User: The target is a PspA-associated domain-containing protein from Thermoleophilia.

Target sequence: MIVRVLGEGQFRLDDTVFNGANAIDERLQAAVEANDAAAFDAALNELVALITDQGERVPDAEIVQSDAIVPGTGTSLEEIHSLLADDGLIPG

Starting minibinder: SLEEKKEELRKAVEKLLEEGKKVSPEVRKIFEEAANKVLENIDEIAPSARRVRNFLGPMILAKDDPELAQAVFNDLKGLIEKIKRAAQ

Structure prediction before any mutation:
Amino acid sequence: MIVRVLGEGQFRLDDTVFNGANAIDERLQAAVEANDAAAFDAALNELVALITDQGERVPDAEIVQSDAIVPGTGTSLEEIHSLLADDGLIPG
Amino acid sequence: SLEEKKEELRKAVEKLLEEGKKVSPEVRKIFEEAANKVLENIDEIAPSARRVRNFLGPMILAKDDPELAQAVFNDLKGLIEKIKRAAQ
């Protein structure tokens, strides 16, 4: 599975990392629904850290398409609310 | 229903085009091409509307970075092709 983290690049995830990312994404979705900015920031930071620390970065020279896209750290809950959906970011 | 999923995608496209009016001509063109790609394939991708929408949101987040916006559009095109192929 290939995940793009906006501002960080693309990462290849194995099944273990992918399952961990889905669990965090559930918390991220819950934070959005609860309008809880602190929980959102914490979950988003944790999601990006899991992907960047445990995923294998795809070199920029390699042309691959992403299966999922995650906003980078610093994306605010307010920006997310202005977007199209409160659904999870990882295909489930 | 399928019609509800198509309406979800149409609303997402409307938001994308609205944001496109506020950005550089280069990014606006990318957003217009993405909107057309979604609408042209709406019958086939509607069952996967949530997956498609989850690429359109990040495209809006990339609105100030033309290279990133293009990369996300390339990802969206790949997703649409995968959905269409799986429906055969």

All structures and outcomes here come from computational prediction and have not been tested experimentally.

What does R53W+L61W do to the binder?

Reply: It is expected to hurt. W53 keeps the arginine's contact with target L84, while W61 retains target L6, T75 and L83 and adds P71 and I80. The broader contact does not explain the loss, and the starting design stays.

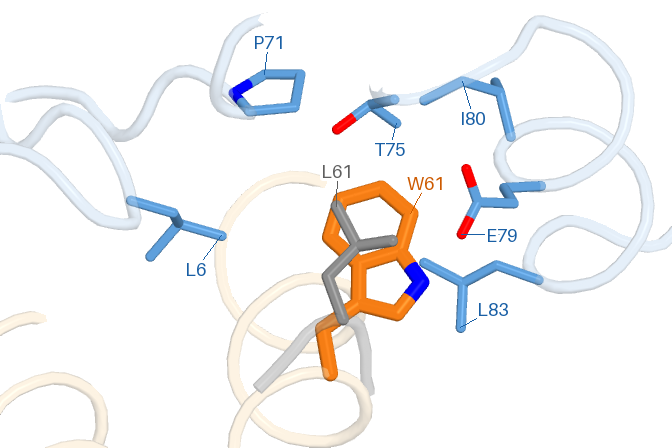
L61W beside target L6, P71, T75, I80 and L83, with the old side chain gray, the new one orange and target residues blue. Each close-up shows one of several predicted models, with close polar atoms joined by dashes; the discussion ignores those that don't recur across predictions.

User: What about D75N+G78L?

Reply: This is expected to hurt badly, leaving no reliable binding pose. Binder D75 normally forms a salt bridge with target R4 and hydrogen bonds with S66. Neutral asparagine cannot keep that salt bridge, and leucine may add crowding near target Q65.

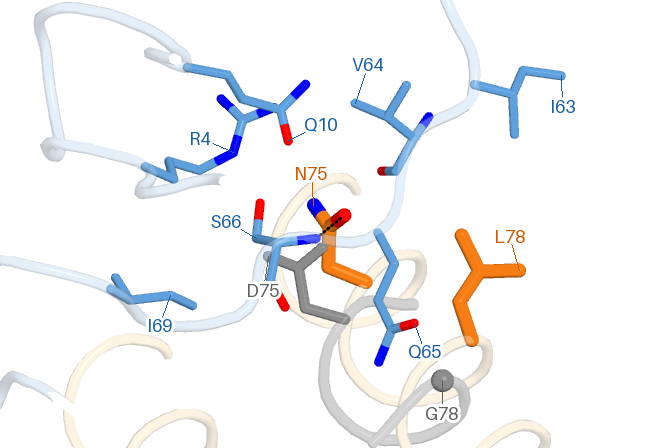
D75N+G78L near target R4, Q65 and S66.

User: And R53L+V72L?

Reply: The pair is expected to hurt. L53 lets go of target L84. L72 reaches target L6 as well as I69, but binder N74 loses its backbone hydrogen bond with target Q65, so the added hydrophobic contact may not offset the losses.

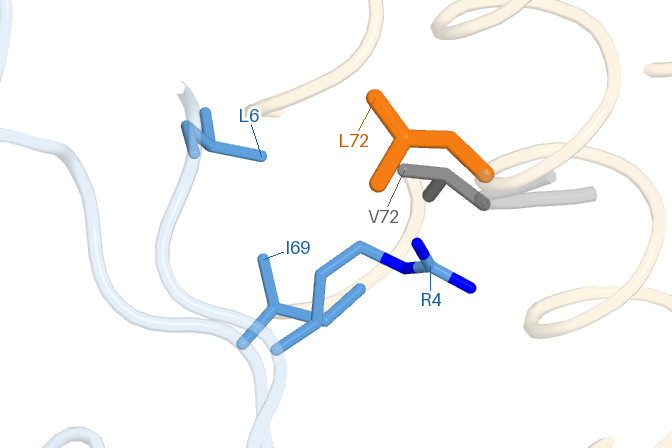
V72L near target R4, L6 and I69.

User: How does A12M+L61A+V72I fare?

Reply: Expect it to hurt. Shortening binder L61 gives up target L6 and T75 and leaves only a graze of L83, probably underfilling that largely hydrophobic patch. M12 loses the alanine's contact with target L84, while I72 stays against target I69.

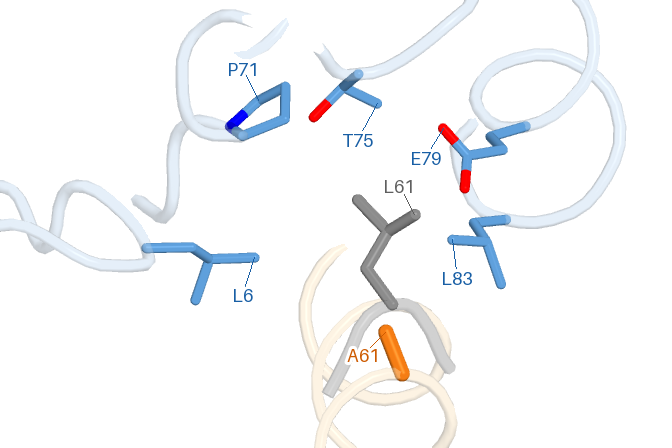
L61A near target L6, T75 and L83.

User: What happens with F55Y+L61E+A71V?

Reply: It is expected to hurt severely, and the binder cannot be placed with confidence. E61 brings charge to the patch around target L6, while Y55 adds a hydroxyl to the ring lying along target D67, A68 and I69. Either could be costly, as could V71 near target R4.

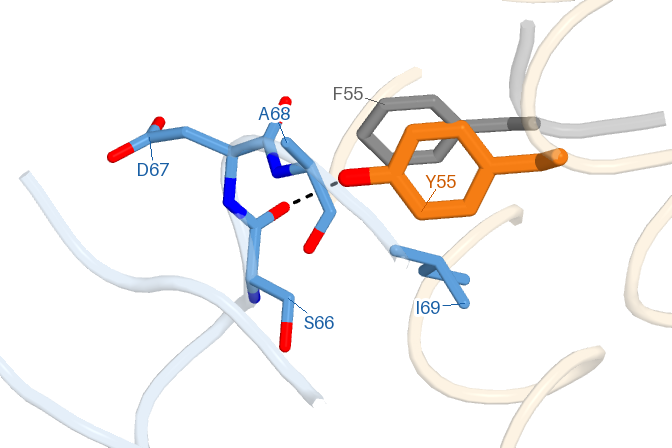
F55Y beside target S66, D67, A68 and I69.

User: What about G57I+A71W?

Reply: These substitutions are expected to hurt. I57 rests against target L84 and W71 against target R4, where the smaller residues hardly reached. However, the binder shifts, perhaps to accommodate the bulk, and its N54 and N74 lose hydrogen bonds with target G88 and Q65.

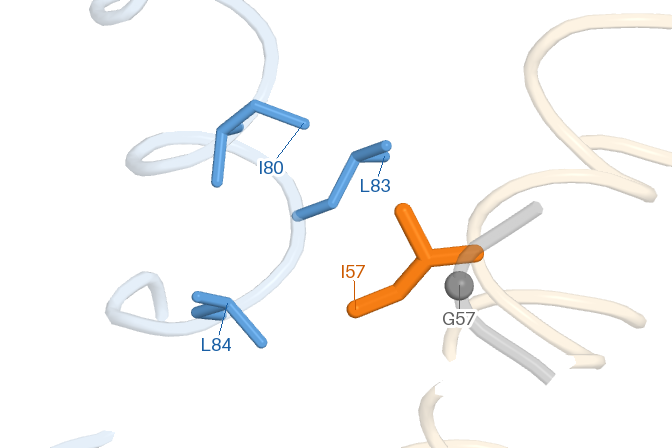
G57I near target I80, L83 and L84.

User: And L56F+V72M?

Reply: That is expected to hurt. F56 loses the leucine's contact with target L84, and M72 trades target I69 for L6. Binder N74 also loses its bond with target Q65, suggesting the larger side chains disturb the fit. The starting design remains the best design so far.

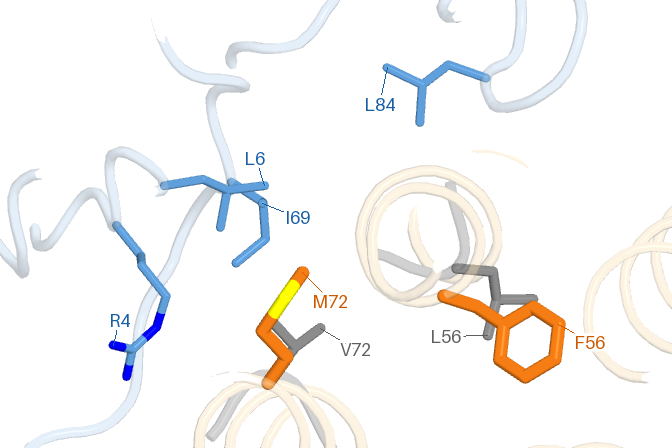
V72M+L56F near target L6, I69 and L84.

User: What does R53K+I83L do?

Reply: It is expected to help, giving the best design so far. K53 keeps the positive charge but only brushes target L84 and L89, where arginine leaned on L84. Binder residue 83 has no lasting target contact before or after. The contacts do not explain the gain, and both substitutions carry forward.

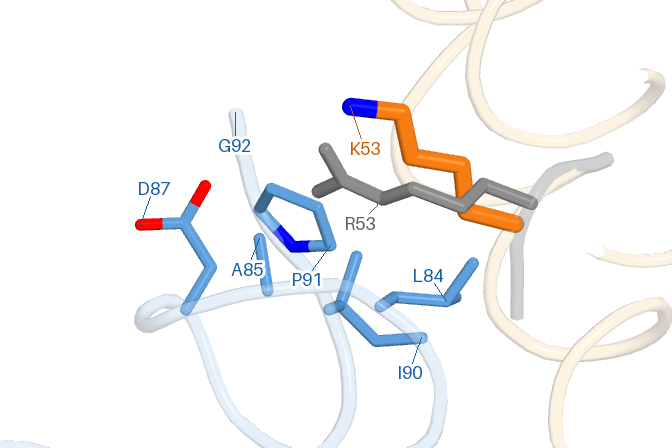
R53K near target L84, A85 and D87.

User: What if K5G+P58G+K63R is added?

Reply: This is expected to help, and all are kept in the best design so far. G58 only grazes target L6 and I69, which proline pressed against, and binder L61 leaves target T75 and L83. Meanwhile, binder N54 gains hydrogen bonds to the backbone of target I69 and L89. Removing proline may let helix 3 settle differently, though no substitution is isolated. R63 skims target E79 and L83, and G5 stays off the interface.

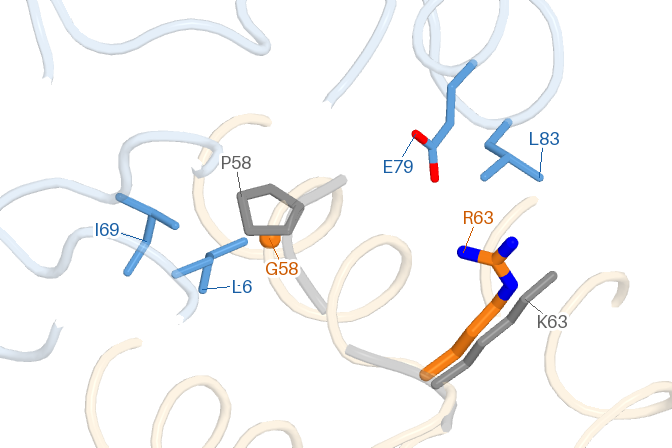
P58G+K63R near target L6, I69, E79 and L83.

User: How about N54Q+G58F+V72I?

Reply: Little change is expected, so it is not kept. F58 fills a hydrophobic pocket that includes target L6, I69, I80 and L89, and I72 holds target I69. But the binder shifts, Q54 bonds to the backbone of target L83 and G88 instead, and binder K53 loses the salt bridge it now has with target D87. Gains and losses may cancel.

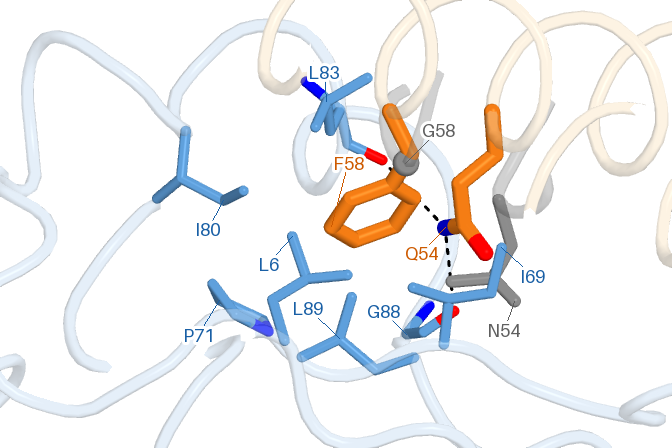
N54Q+G58F among target L6, I69, I80, L83, G88 and L89.

User: And K53S+N74L?

Reply: The pair is expected to make no real difference and is left out. S53 drops the salt bridge with target D87, and binder N54 loses its bonds to the target backbone. Possibly compensating, L74 forms a backbone hydrogen bond with target Q65, and binder R51 bonds to the backbone of target D67.

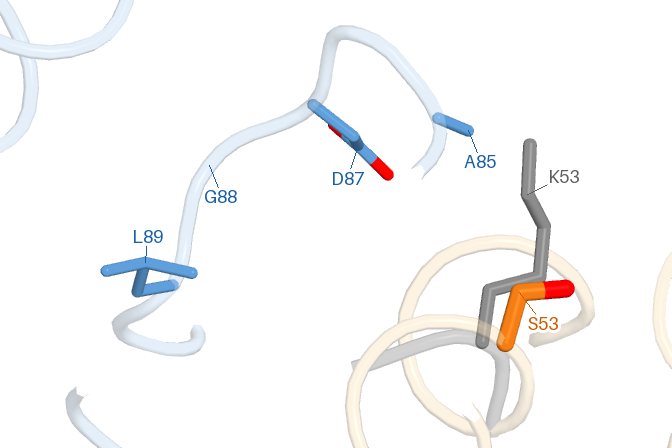
K53S near target D87, G88 and L89.

User: What comes of E19K+F55P+A71V?

Reply: It is expected to hurt greatly, with no dependable pose emerging. Proline removes the ring lying along target S66 through I69 and may distort helix 3. That is a plausible cause, since binder E19 and A71 touch the target only lightly, although A71V also appeared in an earlier design that lost its pose.

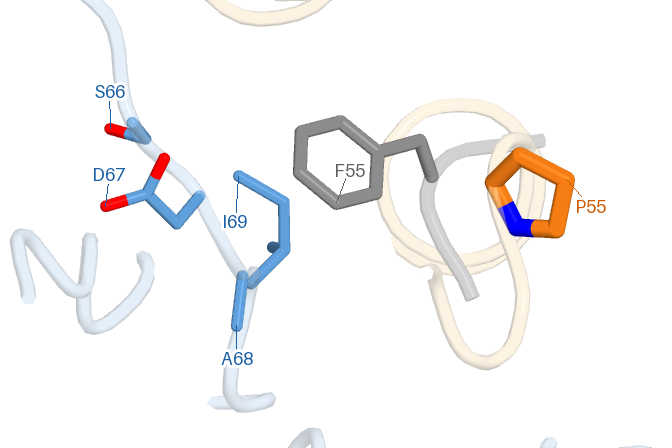
F55P beside target S66, D67, A68 and I69.

User: What about N54D+G57K+L61E?

Reply: Together they are expected to hurt a great deal. Aspartate lacks asparagine's hydrogen-donating amide, and D54 loses the bonds to target I69 and L89. K57 lies against target L84. E61 bonds to target G72 and T75 but gives up E79 and L84, and its charge probably suits the neighboring target L6 and P71 poorly.

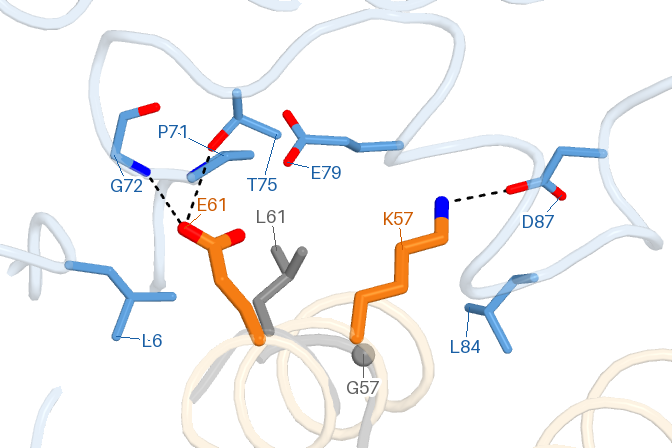
L61E+G57K near target L6, P71, G72, T75 and L84.

User: And N54L+L61Y+L68Y?

Reply: Expect this to hurt badly, as no convincing pose remains. The L54 side chain cannot hydrogen bond to the backbone of target I69 or L89. Both tyrosines replace leucines touching target L6, and may be too large or polar there.

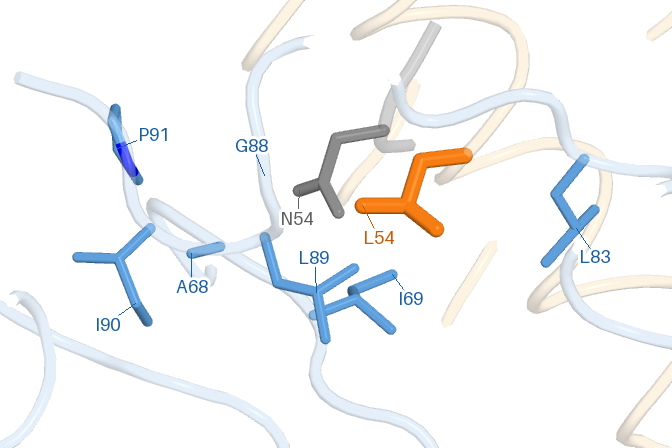
N54L near target I69, G88 and L89.

User: How does G57A+L61A+G78L do?

Reply: It is expected to hurt substantially. A57 gains target I80 and L83, and L78 meets target Q65, but A61 hardly reaches the patch around target L6 and P71 that leucine filled. Binder N54 and D75 also lose bonds to the backbone of target L89 and S66, which may add to the cost.

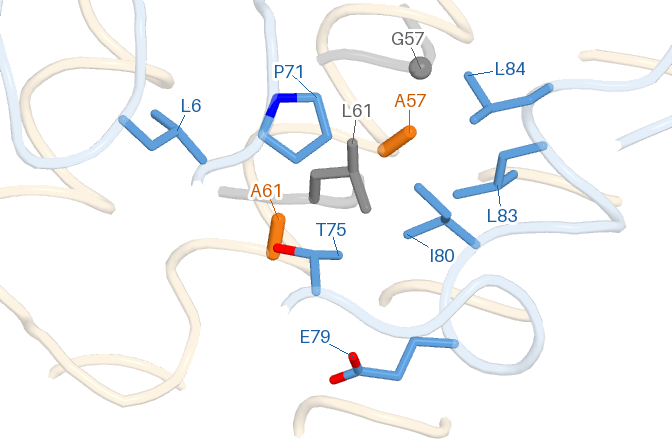
L61A+G57A near target L6, P71, I80 and L83.

User: What about R50M+K53Y+F55L?

Reply: The expected effect is about neutral, so it is not adopted. M50 loses arginine's bond to the backbone of target I90, and Y53 swaps the salt bridge with target D87 for a bond to the backbone of L84. L55 covers less than phenylalanine but keeps target A68 and I69, which may suffice here.

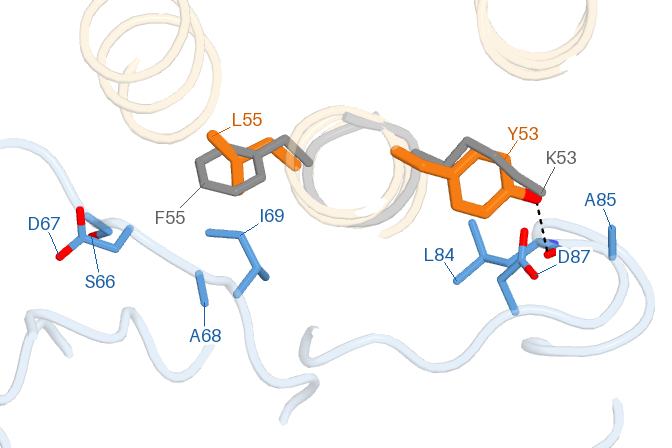
F55L+K53Y near target A68, I69, L84 and D87.

User: And N54D+F55L?

Reply: This combination is expected to hurt. D54 loses the bonds to target I69 and L89, L55 retains only target I69, and binder K53 parts from target D87. Since F55L was tolerated with other partners, N54D is the likelier cause.

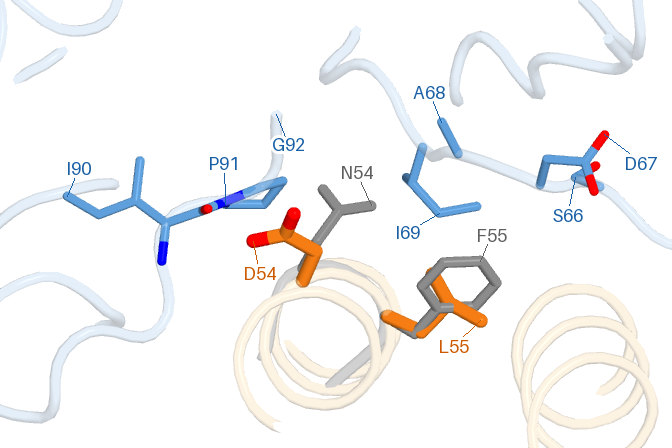
F55L+N54D near target A68, I69 and P91.

User: Which design is best overall, and what does this target want?

Reply: The best predicted design carries K5G+R53K+P58G+K63R+I83L, and its interface is modelled with confidence.

Final sequence: SLEEGKEELRKAVEKLLEEGKKVSPEVRKIFEEAANKVLENIDEIAPSARRVKNFLGGMILARDDPELAQAVFNDLKGLIEKLKRAAQ

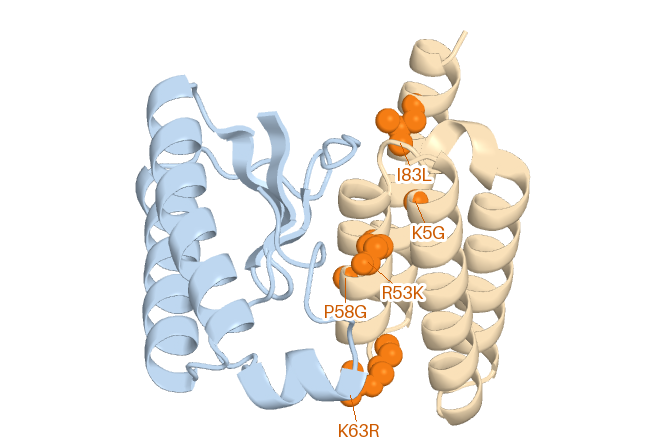
The final complex, with the target pale blue, the binder pale orange and side chains that differ from the start shown as orange spheres.

The predictions favor a hydrophobic center supplied by binder helices 3 and 4: phenylalanine at 55 along target S66 through I69, isoleucine at 60 against target L83, leucines at 61 and 68 against target L6, and valine at 72 against target I69. Around it, they favor aspartate at 75 for target R4 and S66, lysine at 82 for target D67, and an amide at 54 to bond with the target backbone. Lysine at 53 pairs with target D87 but appears replaceable, and position 58 accepts glycine or, with other changes, phenylalanine.

Substitutions always came in groups, so individual effects are inferred. With that caution, the predictions argue against shrinking, enlarging or charging binder L61, removing the amide at 54 or the charge at 75, putting proline at 55, and enlarging G57. Extra contact alone does not reliably improve predicted binding, especially when hydrogen bonds are lost along the way.